# Side-chain substitutions in a minibinder against CoA pyrophosphatase

The target is CoA pyrophosphatase from Ignavibacteria bacterium. Its binding site combines an aromatic-rich strand region, a nonpolar patch, a loop bearing isoleucines and an arginine, and a more polar loop.

Target sequence: MQDNKNKIEIIKFISERLKSHLPGREAQIKMAPSIDGQLIRGFDAPKNARASSVLLLLFPNHDDSDLSILFTLRSNNLNSHSGQISFPGGRKEKHETLIETALRETREEIGIETSGIQILGKLSTLYVPPSNAIIHPFVAYLDYLPETKPNQNEVVEVFPVSLNYFFENQYEKEVWGYNGYNMVVPLWKVHKTTPLWGATAMILMEFLTLLKE

Starting minibinder, 93 residues: MAERLSEEEIESLIEGFAYGGVNKAEYFERVFEFLFSRPASFSEEQLRRLREKYEDFRADRDSPDGRAFAERFRTPRDTFFFLADILSIVRSR

Structure prediction before any mutation:
Amino acid sequence: MQDNKNKIEIIKFISERLKSHLPGREAQIKMAPSIDGQLIRGFDAPKNARASSVLLLLFPNHDDSDLSILFTLRSNNLNSHSGQISFPGGRKEKHETLIETALRETREEIGIETSGIQILGKLSTLYVPPSNAIIHPFVAYLDYLPETKPNQNEVVEVFPVSLNYFFENQYEKEVWGYNGYNMVVPLWKVHKTTPLWGATAMILMEFLTLLKE
Amino acid sequence: MAERLSEEEIESLIEGFAYGGVNKAEYFERVFEFLFSRPASFSEEQLRRLREKYEDFRADRDSPDGRAFAERFRTPRDTFFFLADILSIVRSR
Repeated sequence: MQDNKNKIEIIKFISERLKSHLPGREAQIKMAPSIDGQLIRGFDAPKNARASSVLLLLFPNHDDSDLSILFTLRSNNLNSHSGQISFPGGRKEKHETLIETALRETREEIGIETSGIQILGKLSTLYVPPSNAIIHPFVAYLDYLPETKPNQNEVVEVFPVSLNYFFENQYEKEVWGYNGYNMVVPLWKVHKTTPLWGATAMILMEFLTLLKE
Repeated sequence: MAERLSEEEIESLIEGFAYGGVNKAEYFERVFEFLFSRPASFSEEQLRRLREKYEDFRADRDSPDGRAFAERFRTPRDTFFFLADILSIVRSR
């Protein structure tokens, strides 16, 4: 009863923040890796960039006042995103909207029912030049703990991370040095084997920055 | 006119990896395709070494069950190590 009112207020707050000025690239680049002291720059997307969507799904954890974010650990086979932590998502198909892409990919990859998912808003896009892909992140809410059935061809594991974890814990930086190259990688250690880094971390940093401003 | 890859071109080679969200097999196919589309940017020895790295990559990719590929690219750090080998060849001139 009171817990439902608190969740409604939190979701309203997030929805309103998503309509305001987004933190944008300046927040995203805080989690961008650097190589030999050069920050990996984002480029503006060309008009022929191929659209993709991802879903940052919020849902209640065991504590009604605490929200969690749902992540996937991608399969490390030839047909998948190579053993990385990511949001559910994928390439837009011709006859669907970007929101429909995010929901379809979520259903296909992690097997949840998407009819109850409420879209709260959108974060800034992120262009990935080598794939010529522009990623459209959507923030969404489900008011219960979803039952998941991961598609084992694409996803090894689906796991939650508390939103409070990200507010209570600083990201770390690791140095991956090899053969004369040093890559400084900002990351969160949210999984026992695999760090949260790269584009997913960049998108997440914008979301966290939005909630703090 | 300089034939070498610029720092901006080198940065572009790694951006897909650094941003994540791409298939490792597809990513490295694009990296090698880009490098081989620019043969004038490399010496004969660089091209020989790049072809050798490509053949190693293809052998792992084409293994019957994909196990060799999965072992080579087991972690993002291992994947960076393979990219760093390629970059070392690109800059060895």

All structures and binding outcomes here come from computation, not from measurement. Each step applies substitutions to the working design, meaning the best design so far. Residues belong to the binder unless marked as the target's.

At the start, helix 1 lies against target I35, I40 and R41, and the following loop reaches target V128 and M202. Helix 5 runs along target W176, Y178 and Y181.

## Helices 1, 2 and 5 and the loop after helix 1

In step 1, S12E/A25L is a predicted gain for binding. S12 has no stable contact, whereas E12 grazes target F43. The larger L25 extends alanine's faint contact with target L78 to target N79, while R91 loses a hydrogen bond to target Y181. These small shifts do not explain the gain or single out either substitution. Both are carried forward.

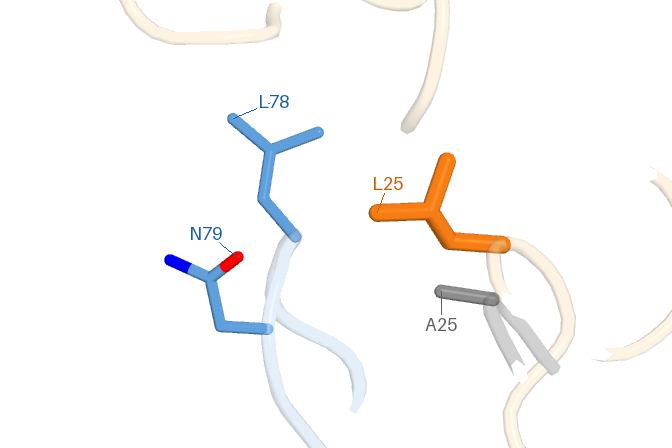
A25L beside target L78 and N79, with the old side chain in gray, the new one in orange and target residues in blue. The close-ups each come from a single predicted structure, whose polar contacts are dashed; only those that persist from model to model count as bonds in the text.

In step 2, Y19W/F81L/D85E is predicted to favor complex formation. W19 keeps tyrosine's contacts with target V128, P129 and M202 and its backbone hydrogen bond to target A199, and adds target I40, L126 and P130. L81 and E85 still rest against target Y178, although the hydrogen bonds from D85 to target Y178 and N179 disappear. Nearby, R77 gains a salt bridge to target E174. The larger indole plausibly covers the nonpolar patch better, but its effect is not isolated. All three substitutions join the working design.

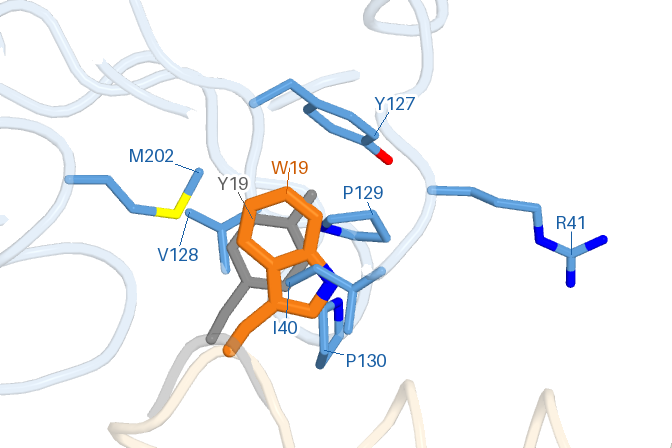
Y19W among target I40, R41, Y127, V128, P129, P130 and M202.

Should E15L/S88V be adopted in step 3, the target is expected to be held much more weakly. L15 still touches target I40 but cannot form glutamate's salt bridge with target R41. V88 sits more fully against target Y181 than serine does, while R91 loses its hydrogen bond to that tyrosine and R77 its salt bridge. The missing polar interactions may outweigh the added packing. The pair is discarded.

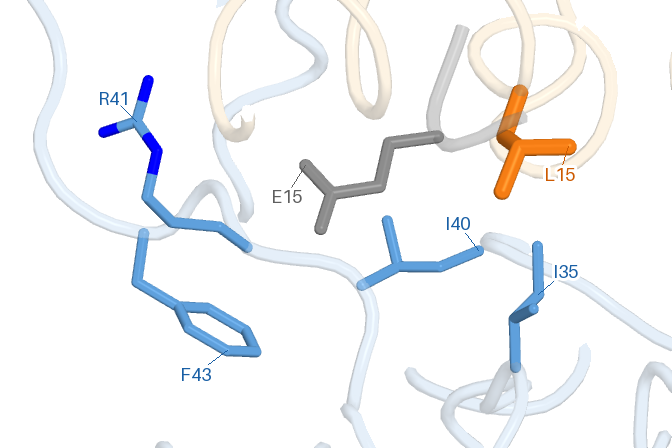
E15L with target I35, I40, R41 and F43.

Judged against the working design, the G21D/R91L variant of step 4 has a looser predicted hold. L91 preserves contact with target Y181 but lacks arginine's hydrogen bond to it. D21 exchanges glycine's glancing contacts with target S82 and Q84 for one with target S131. Either the lost bond or a charged, less flexible loop could be responsible, and neither substitution is kept.

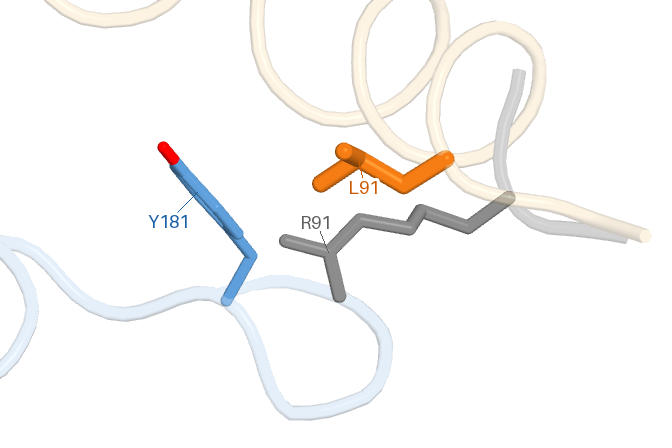
R91L next to target Y181.

## The polar loop and aromatic strands of the target

In step 5, R61P is a computed loss for binding. R61, in helix 3, only brushes target L78, and proline makes no lasting contact. Elsewhere, K24 loses its hydrogen bond to target N76, F69 leaves target L78, and R77 parts from target E174. Proline lacks the backbone amide hydrogen that a helix uses, so it may act by disturbing the fold that positions these residues. R61 stays.

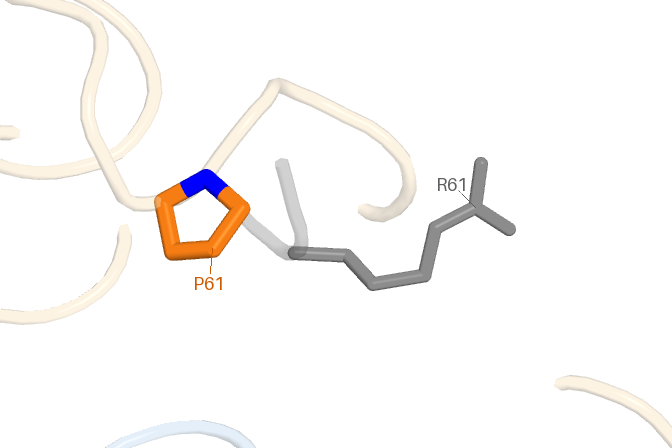
R61P, with the old binder laid onto the new pose and no target residue near enough to draw.

In step 6, F17M/F80I/E85Q is predicted to strongly disfavor complex formation. F17 lies against target M183 and W197, whereas M17 only skims the tryptophan. I80 retains target W176 and M183 but loses target G177, and Q85 keeps the contact with target Y178. Removing two rings that share target M183 probably weakens a hydrophobic cluster, though the individual costs are unresolved. The working design is unchanged.

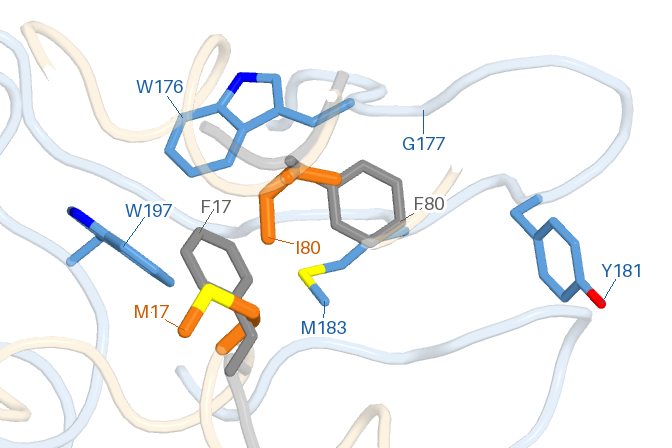
F80I and F17M facing target W176, G177, Y181, M183 and W197.

## Helix 1 and the loop around target R41

Should E15L alone be adopted in step 7, the target is predicted to be held far more weakly. Leucine keeps the contact with target I40 and adds target F43, but the salt bridge to target R41 is gone. This single substitution suggests that extra nonpolar contact is a poor replacement for the charge pair. E15 is retained.

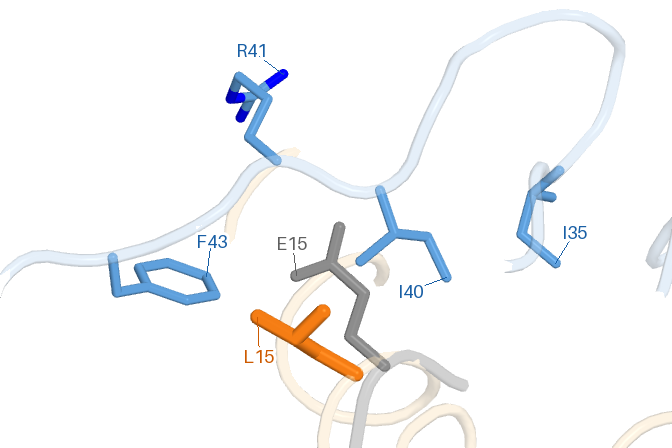
E15L near target I35, I40, R41 and F43.

Compared with the working design, the E11L/E15L/R77K variant of step 8 has a much looser modelled hold. Position 11 makes no stable contact before or after. L15 and K77 remain against target I40 and W176, respectively, but lose the salt bridges to target R41 and E174. E15L alone produces a large loss, so this result says little about its companions. The set is dropped.

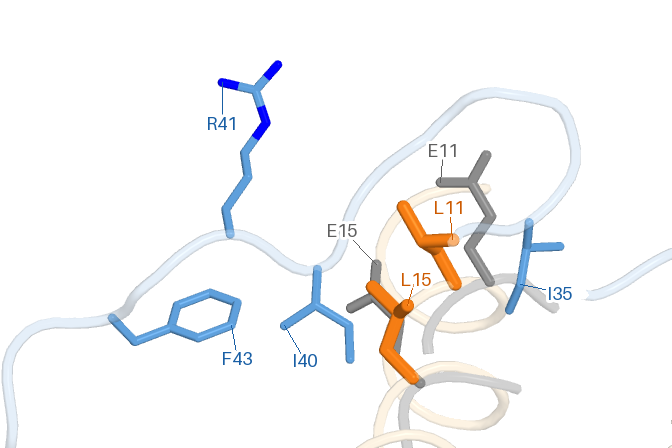
E15L and E11L alongside target I35, I40, R41 and F43.

In step 9, E11L by itself is a predicted gain for binding. E11 has no persistent contact in the working design, whereas L11 settles against target R41. E8 also gains a salt bridge to that arginine, and A18 meets target I40. Leucine may support the arginine's aliphatic stem while leaving its charged tip available to nearby glutamates. E11L is carried forward.

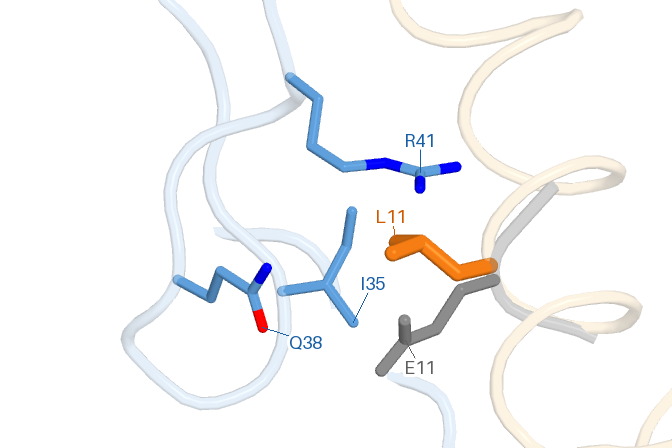
E11L with target I35, Q38 and R41.

## Helix 5 and the binder's loops

In step 10, S41A/R74S/R77K is expected to leave complex formation essentially unaffected. Binder position 41 has no regular target contact in either form, and position 74 only grazes target N76 as arginine or serine. K77 stays against target W176 without the salt bridge to target E174, which suggests that this bridge contributes little. None of the three is adopted.

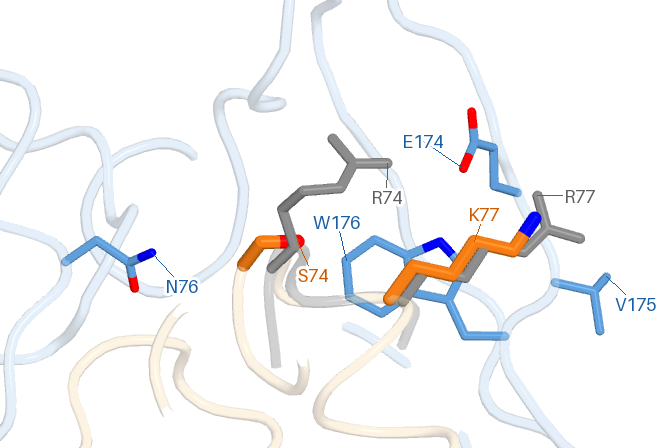
R77K and R74S with target N76, E174, V175 and W176.

Should R74S/R77K be adopted in step 11, the target is predicted to be held about equally tightly. The faint contact with target N76 and the packing against target W176 again persist, and the salt bridge is again lost. S41A therefore does not appear to mask a penalty in the previous step. The working design remains as it is.

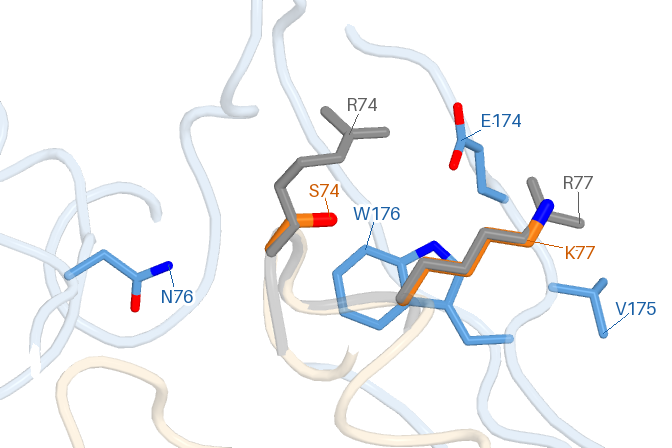
R77K and R74S near target N76, E174, V175 and W176.

Judged against the working design, the F80M/A84I variant of step 12 has a far looser computed hold. M80 keeps target W176 and M183 but loses phenylalanine's contacts with target G177 and N182. A84 sits against target G177 and Y178, whereas the bulkier I84 meets target Y181 and M183. The E8 and R77 salt bridges also disappear. Losing a flat ring, adding a branched side chain, or both may unseat helix 5. The pair is rejected.

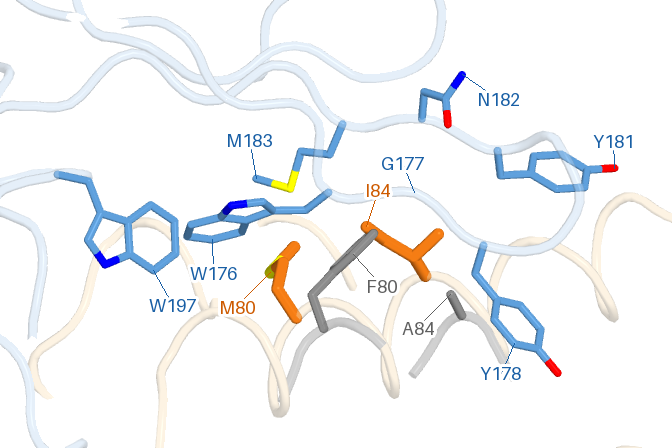
F80M and A84I against target W176, G177, Y178, Y181, N182, M183 and W197.

In step 13, W19F/N23G/F80W is a large predicted loss for binding. F19 shifts toward target P33, R41 and G198, giving up target L126, V128, P129 and P130 and the backbone hydrogen bond to target A199. G23 loses asparagine's hydrogen bond to the backbone of target S80. W80 reaches target I35 and Y181 and hydrogen-bonds to the backbone of target W176, but leaves target G177 and N182. E8 and L11 also release target R41. Uncovering the nonpolar patch is one plausible cause among several, and no substitution is kept.

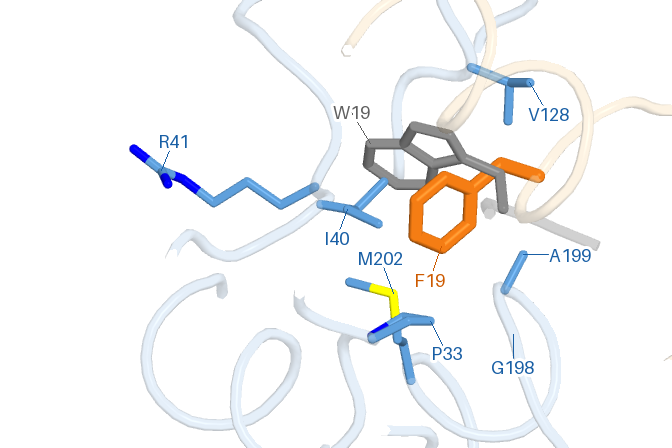
W19F among target P33, I40, R41, V128, G198, A199 and M202.

In step 14, R77K alone is predicted to leave complex formation largely unaffected. Lysine, like arginine, lies against target W176, but it does not pair with target E174. The isolated substitution supports the inference that this salt bridge is dispensable, perhaps because water competes for both charges. R77 remains in the working design.

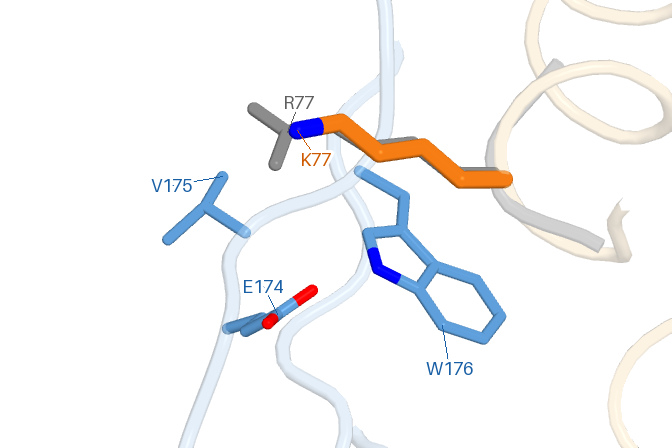
R77K beside target E174, V175 and W176.

## Helix 1 and the adjoining loop

Should E15L/G21D be adopted in step 15, the target is expected to be held more weakly. L15 preserves packing against target I40 and R41 but loses both the salt bridge and a hydrogen bond to the arginine's backbone. D21, like glycine, only brushes target S82. The missing carboxylate at position 15 is the likeliest explanation, and the pair is set aside.

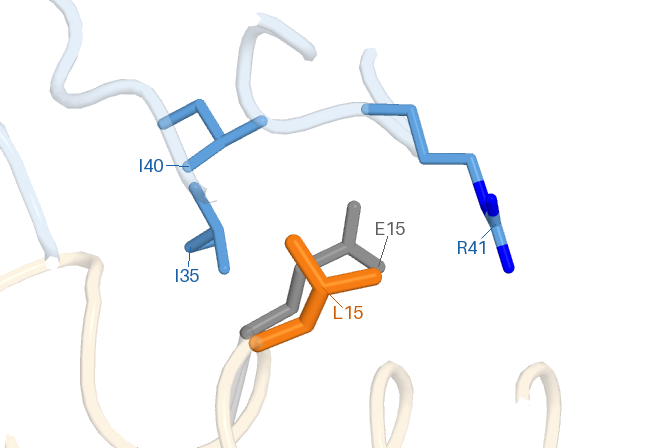
E15L with target I35, I40 and R41.

Relative to the working design, which now carries L11, the E15L variant of step 16 has a much looser predicted hold. L15 retains only target I40, and L11 also loses its contact with target R41. Glutamate may thus help position the arginine for its other partners. The smaller loss in step 15 coincides with retained packing on that arginine, but the contacts do not show how D21 would bring this about. E15 stays.

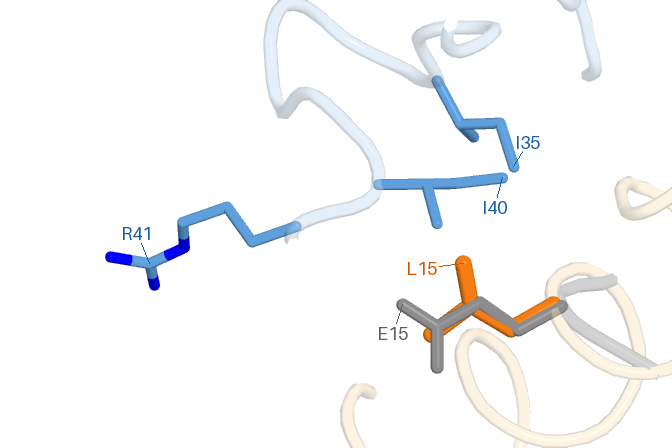
E15L facing target I35, I40 and R41.

In step 17, I10V/E15F/N23D is a large computed loss for binding. F15 meets target I35 and M183 in place of target I40 and R41, while L11, I14 and F17 each lose a contact, suggesting that helix 1 shifts. V10 loses isoleucine's faint contact with target Y181. D23, lacking asparagine's side-chain donor, no longer hydrogen-bonds to the backbone of target S80. The result fits the other replacements of E15, although E15F is not isolated. The set is not adopted.

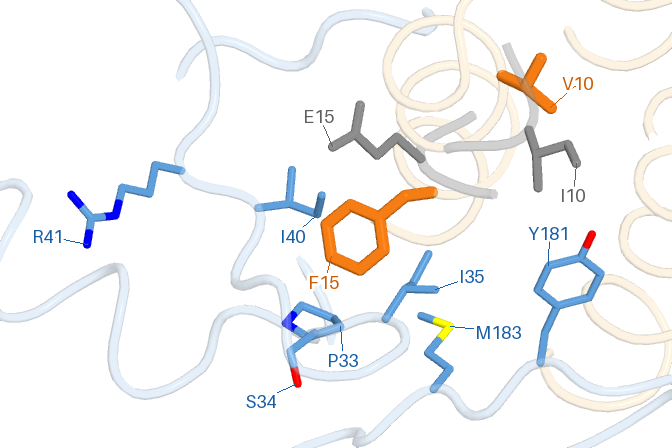
E15F and I10V with target P33, S34, I35, I40, R41, Y181 and M183.

## The whole interface

The best design overall comes from step 9 and carries E11L/S12E/Y19W/A25L/F81L/D85E. It is predicted to bind far better than the starting design, and its interface is modelled with confidence.

Final sequence: MAERLSEEEILELIEGFAWGGVNKLEYFERVFEFLFSRPASFSEEQLRRLREKYEDFRADRDSPDGRAFAERFRTPRDTFLFLAEILSIVRSR

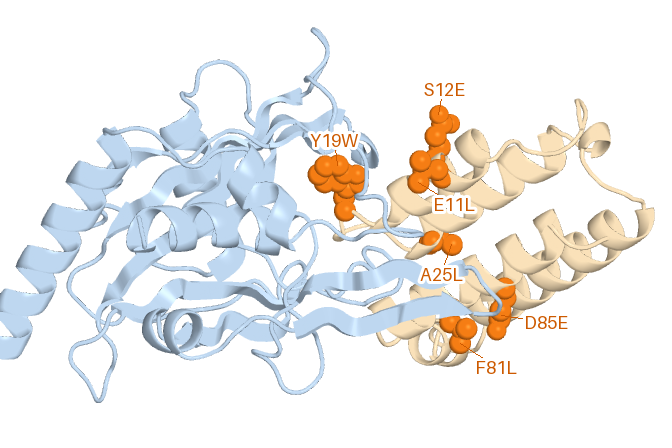
The final complex, with the target in pale blue, the binder in pale orange and side chains that differ from the start as orange spheres.

Around target R41, the predictions favor a mixture of acidic and nonpolar side chains. Glutamate at position 15 has the strongest support, since every variant lacking it fares worse. Leucine is preferred to glutamate at position 11, and E8 supplies a further salt bridge.

On the nonpolar patch around target V128 and M202, the predictions favor a large aromatic at position 19, with tryptophan in the best design. Along the target's aromatic strands they favor phenylalanines at 17 and 80 and a small residue at 84. N23 and K24 provide hydrogen bonds to the polar loop. The preferences at 17, 19, 23, 80 and 84 rest on combined substitutions and are less certain, and K24 is never varied.

Serine at 74, lysine at 77 and alanine at binder position 41 are tolerated without benefit. The predictions argue against hydrophobic replacements for E15, proline at position 61 in helix 3, and combinations that replace F80 while also altering F17, W19 or A84.